# Mutating a minibinder against SsrA-binding protein

Target, bacterial SsrA-binding protein: MRSSPSTPARPQAHPRHQGCHPVRKILLRNRTVHHNYDIIKSYEAGLVLKGWEVKSLRQGQGAVKDSFAKENQGTLMIENLYIPPYKNAPKSGEGQSRRPRNILLHAKEINKLKNAASNPGTTIAVIQIYLTPKGKIKAEIGIASGKTKHDKREALKKKDWQRQKQRLLKKDVRF

Starting binder, 79 residues: GEKFLQREDDKAIYQVYVEGGDLFLQIIERYEASYYIVEDYRKYSDEEIIEILVDDLREDGLEEFIDEVVAAVREFLAQ

The target site combined a short helix (Gly51 to Arg58), strands bearing Leu47, Leu104 and Lys136, and nearby loops. It offered exposed backbone, hydrophobic side chains and many lysines. The binder met it with its own strands, a loop and its first helix. Every structure and binding outcome described here was computed, not measured.

## Step 1: Y17R and E59K

Should Y17R and E59K be made, the prediction ran, recognition of the target would deteriorate. Binder Tyr17 had hydrogen-bonded to the backbone of target Gly51, and binder Glu59 had rested against target His17. The variant could not be placed reliably. Both mutations added positive charge, which may have been unwelcome beside so basic a surface.

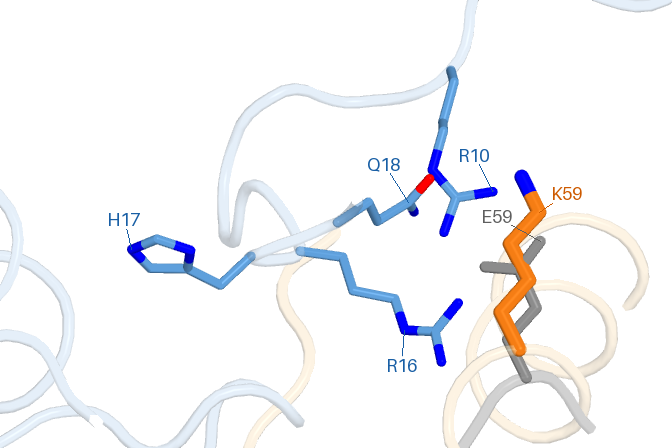
E59K near target Arg10, Arg16 and His17, with the old side chain gray, the new one orange and target residues blue. Only one of the repeated predictions is pictured each time, with dashes for its possible hydrogen bonds; the discussion ignores those that don't recur across predictions.

## Step 2: Y17L and E32Q

If the binder took on Y17L and E32Q, its predicted engagement was impaired. No dependable complex emerged. Leucine lacked the hydroxyl that binder Tyr17 had offered the target backbone, while glutamine could not reproduce the salt bridges from binder Glu32 to target Lys136 and Lys138. Either loss could have been responsible.

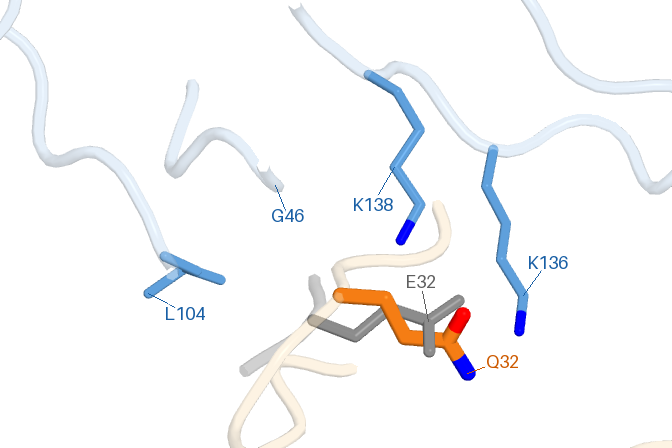
E32Q beside target Lys136 and Lys138.

## Step 3: Y31Q and A33S

With Y31Q and A33S, the modelled hold on the target was essentially unchanged. Like the tyrosine before it, binder Gln31 lay against target Leu105 and His106, and it added hydrogen bonds to His106, Glu109 and the Gly46 backbone. Binder Ser33 stayed as peripheral as alanine. The new bonds perhaps only compensated for the lost ring, and the starting design was kept.

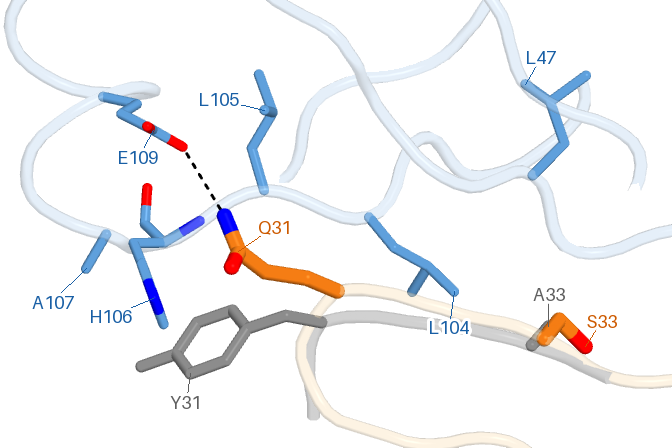
Y31Q and A33S near target Leu47, Leu105, His106 and Glu109.

## Step 4: S34E and E59G

The S34E, E59G variant was expected to bind more weakly than the best design so far. Binder Ser34 had only grazed target Lys136, and the variant's position on the target was uncertain. Glycine removed the side chain that had met target His17 and may also have destabilized the binder's first helix.

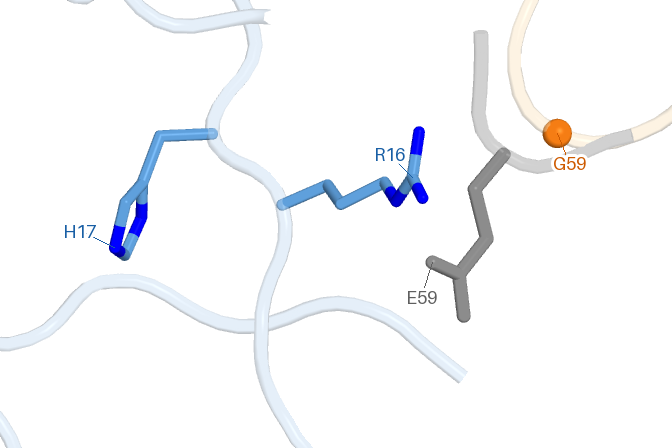
E59G near target Arg16 and His17.

## Step 5: Y31E and A33I

Next came Y31E and A33I, which worsened predicted binding. The model gave no trustworthy arrangement. Glutamate put a charge where binder Tyr31 had covered target Leu105 and His106, and isoleucine added bulk at binder position 33, near target Leu47 and Leu104. Since glutamine and serine had been tolerated, charge or crowding was a plausible cause.

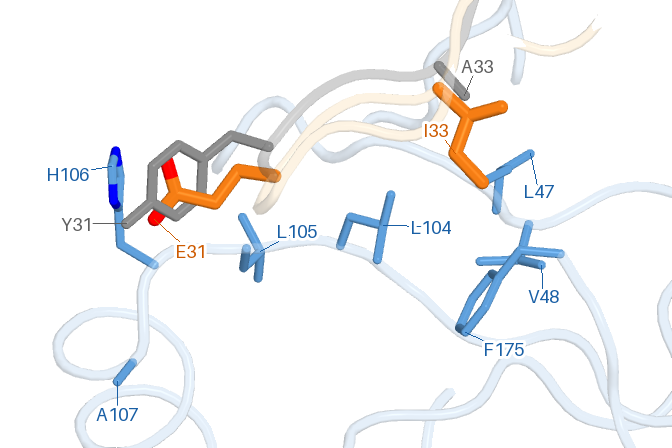
Y31E and A33I beside target Leu47, Leu104, Leu105 and His106.

## Step 6: E32L, E48L and E51Y

The binder was changed by E32L, E48L and E51Y, and what followed for computed binding was impairment. The variant found no convincing placement. Binder Glu48 and Glu51 had made little or no target contact, so the salt bridges from binder Glu32 to target Lys136 and Lys138 seemed the likeliest loss, although overall negative charge also fell. The starting design remained the best so far.

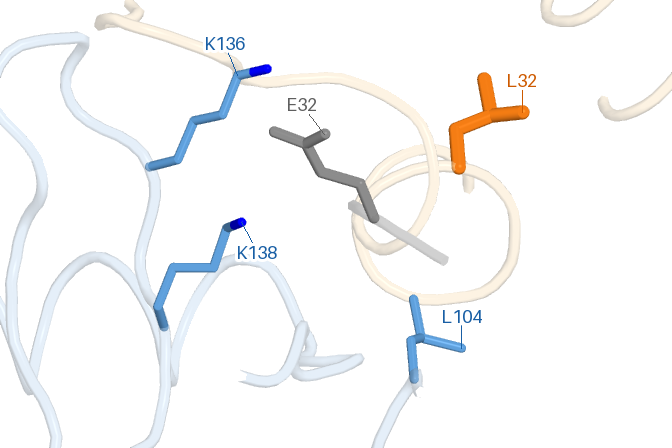
E32L near target Lys136 and Lys138, with the variant laid onto the earlier design's pose.

## Step 7: I28Q and D60K

Should I28Q and D60K be made, recognition was forecast to improve. Binder Asp60 had formed a salt bridge with target Arg16 and a backbone hydrogen bond to target Lys134. Its replacement, Lys60, lay along target Lys134 and Gly135, while binder Gln28 touched target Val48 less than isoleucine had. Binder Gln26 also lost its hydrogen bond to the target Leu49 backbone. These contacts did not readily explain the gain, but both mutations were carried forward.

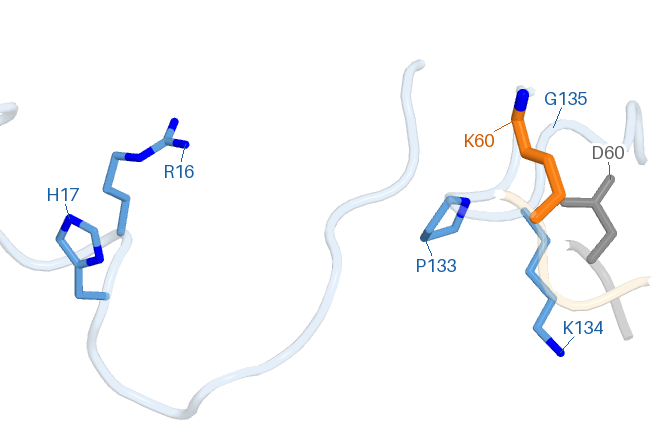
D60K near target Arg16, Lys134 and Gly135.

## Step 8: R30I, K60L and L62F

If the binder took on R30I, K60L and L62F, its modelled engagement was severely impaired. Binder Lys60 had met target Lys134 and Gly135, whereas binder Arg30 and Leu62 had been at the fringe. With no credible complex to inspect, one could only infer that extra hydrophobic surface might suit this largely polar edge poorly.

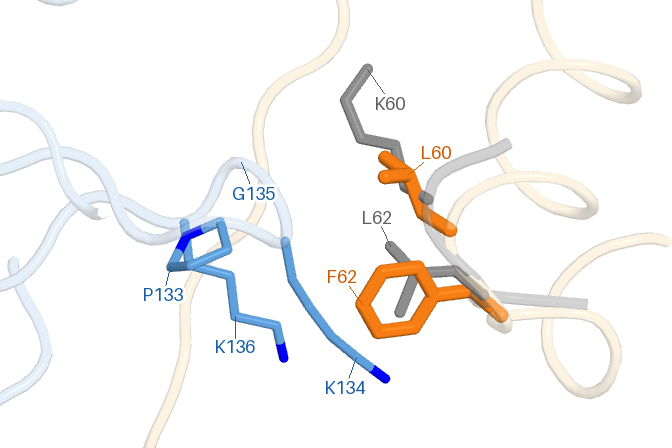
K60L and L62F beside target Lys134, Gly135 and Lys136.

## Step 9: L62N and V69A

With L62N and V69A, the predicted hold tightened greatly. Binder Leu62 had merely brushed target Lys136, but the amide of Asn62 hydrogen-bonded to the backbone of target Lys134. In the binder's fourth strand, Ala33 gained a backbone-to-backbone hydrogen bond with target Ile137 and Ser34 settled against target Lys136, although Tyr35 lost its bond to target Leu47.

Binder position 69 made no lasting target contact before or after, yet it could have helped indirectly through the fold. Both mutations were kept.

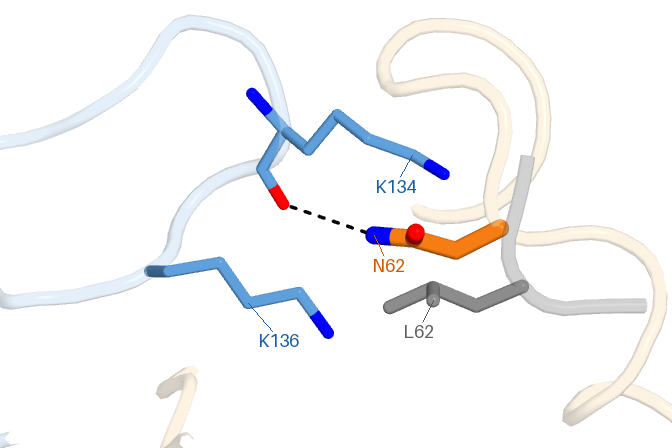
L62N beside target Lys134 and Lys136.

## Step 10: Q28V and N62E

The Q28V, N62E variant was expected to bind far more weakly than the best design so far. Binder Val28 remained marginal, as glutamine had been. Binder Glu62 traded the hydrogen bond to the target Lys134 backbone for a salt bridge with Lys136, and the pairing of binder Ala33 with target Ile137 disappeared. This suggested that the backbone contacts were worth more than another charge pair.

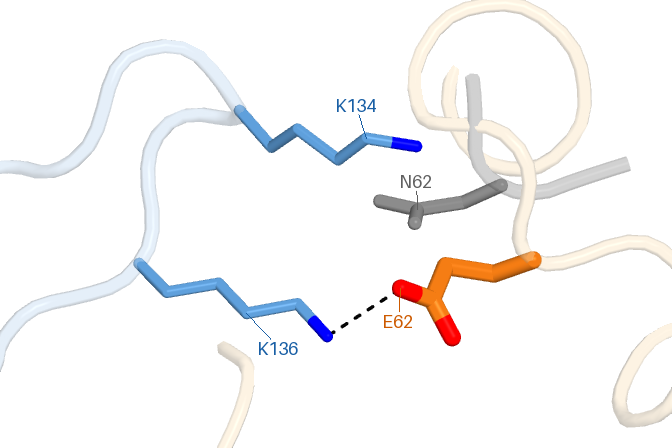
N62E beside target Lys134 and Lys136.

## Step 11: Q28P, E29W and E39D

Then came Q28P, E29W and E39D, which sharply worsened predicted binding. No reliable binding mode was found. Proline, lacking a backbone NH, may have disrupted the binder's third strand, and tryptophan could not keep the salt bridge from binder Glu29 to target Lys136. Binder Glu39 had scarcely touched target Lys55, and its part could not be separated.

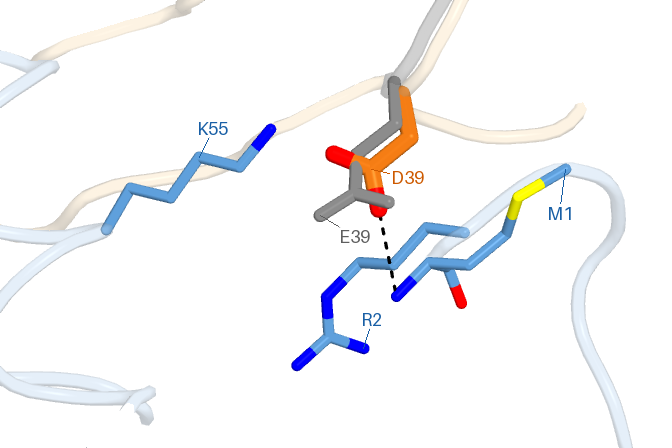
E39D near target Met1, Arg2 and Lys55.

## Step 12: Q28I and K60N

The binder was changed by Q28I and K60N, with no appreciable net effect on computed binding. The binder shifted on the target. Its restored Ile28 again met target Val48, and its Asn60 still lay against target Lys134. Binder Gln26 and Tyr35 gained hydrogen bonds to the target backbone, while binder Glu32 let go of target Lys138. Gains and losses apparently balanced, and neither mutation was kept.

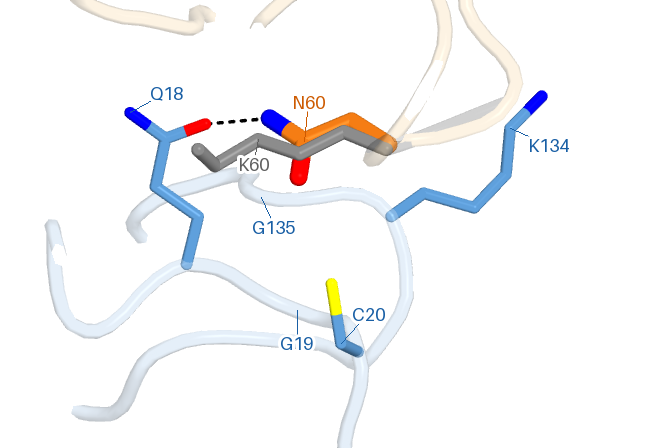
K60N near target Lys134 and Gly135, with the old binder laid onto the new pose.

## Step 13: Q15F, E39D and V73A

Should Q15F, E39D and V73A be made, the model indicated, recognition would improve. The shorter binder Asp39 formed a salt bridge with target Lys55, which glutamate had hardly engaged. Binder Ile37 also came against Lys55, and binder Asp22 gained a hydrogen bond to target Tyr86.

Binder positions 15 and 73 had no persistent target contact, though indirect effects were possible. All three mutations were carried forward, hinting that the other mutations in step 11 had caused that setback.

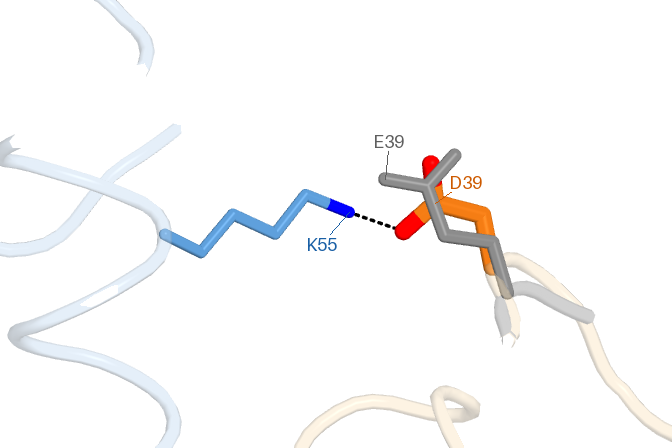
E39D beside target Lys55.

## Step 14: G20S, D22N and D39F

If the binder took on G20S, D22N and D39F, its predicted engagement was greatly impaired. The complex could not be modelled with confidence. Binder Asp22 and Asp39 had both paired with target Lys55, and neither replacement carried a charge. Replacing binder Gly20 may also have strained the turn near target Pro90.

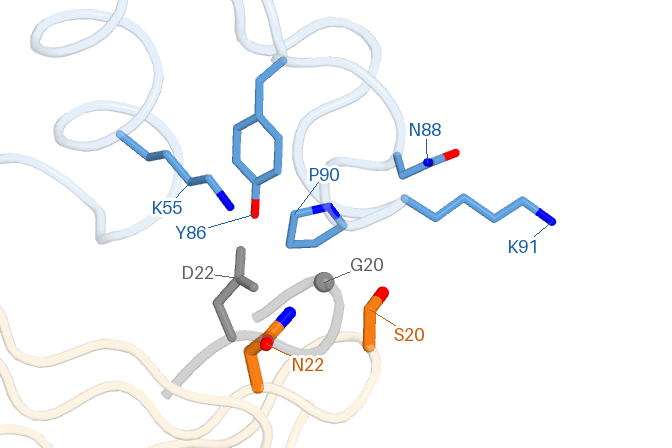
G20S and D22N near target Lys55, Tyr86 and Pro90.

## Step 15: D22E, E29D and R30D

With D22E, E29D and R30D, the modelled hold loosened markedly. The longer binder Glu22 kept the salt bridge to target Lys55 but lost the hydrogen bond to Tyr86. The shorter binder Asp29 no longer paired with target Lys136, and binder Asp30 remained peripheral. Reach appeared to matter as well as charge.

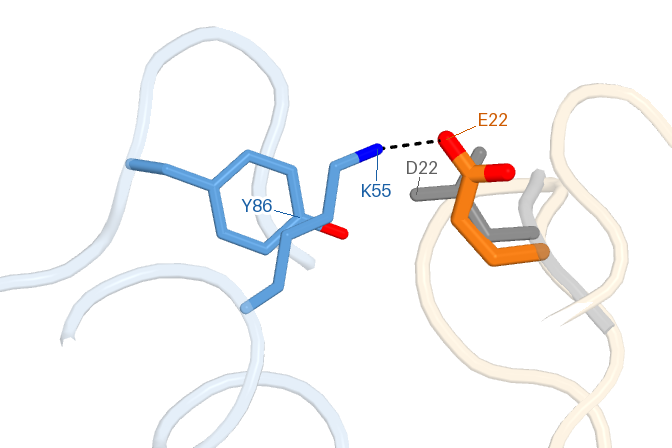
D22E beside target Lys55 and Tyr86.

## Step 16: E19D and E29W

The E19D, E29W variant was expected to bind much more weakly than the best design so far. Binder Asp19 still touched target Pro90 but lost glutamate's hydrogen bonds to the backbone of target Gly51 and Trp52, probably because it was too short. Binder Trp29 only skimmed target Lys136, where glutamate had formed a salt bridge.

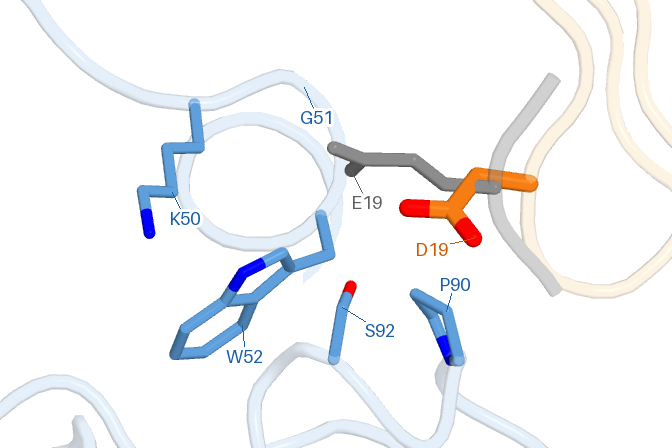
E19D near target Gly51, Trp52 and Pro90.

## Step 17: G20D and K60R

Then came G20D and K60R, which greatly worsened predicted binding. Binder Arg60 met target Lys134 and Gly135 as lysine had. Binder Asp20 gained contact with target Pro90, but binder Glu19 lost it, and binder Asp22 lost its bond to target Tyr86. A disturbed turn at position 20 was a plausible cause, though the mutations were not separated.

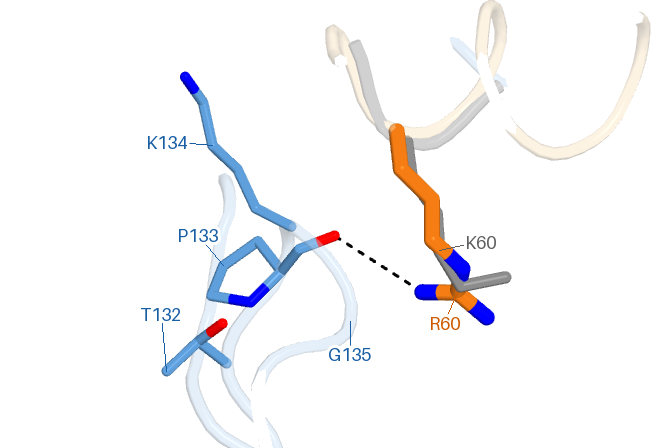
K60R beside target Lys134 and Gly135.

## The resulting design

The best design overall came from step 13 and carried Q15F, I28Q, E39D, D60K, L62N, V69A and V73A. Its interface was confidently modelled, and its predicted binding was far better than at the start.

Final binder: GEKFLQREDDKAIYFVYVEGGDLFLQIQERYEASYYIVDDYRKYSDEEIIEILVDDLREKGNEEFIDEAVAAAREFLAQ

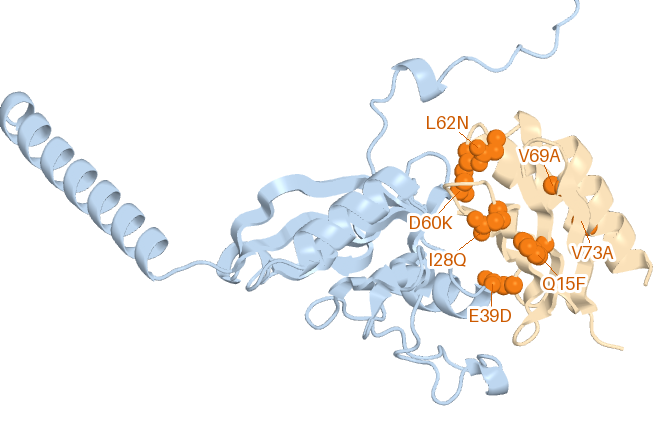
The final complex, with the target pale blue, the binder pale orange and side chains that differ from the start as orange spheres.

## What this target wants from a binder

Because mutations always came in groups, preferences at single positions remained inferences. The predictions favored acids of the right length: binder Asp22 and Asp39 for target Lys55, Glu29 for Lys136, and Glu32 for Lys136 and Lys138.

They also favored partners for exposed target backbone. Binder Tyr17 and Glu19 supplied these at target Gly51 and Trp52, binder Tyr35 at Leu49, and binder Asn62 at Lys134, while the backbone of binder Ala33 paired with target Ile137. Binder Phe24, Tyr35 and Ile37 provided hydrophobic contact around the target's short helix. There was some latitude in the binder, with tyrosine or glutamine at 31, alanine or serine at 33, and lysine or asparagine at 60.

The predictions disfavored variants that neutralized or resized the key acids, replaced binder Tyr17 or Gly20, put proline in the third strand, or added hydrophobic bulk beside the target's lysines. More negative charge alone was not enough, and the favored designs combined well-placed salt bridges with intact hydrogen bonds to the target backbone.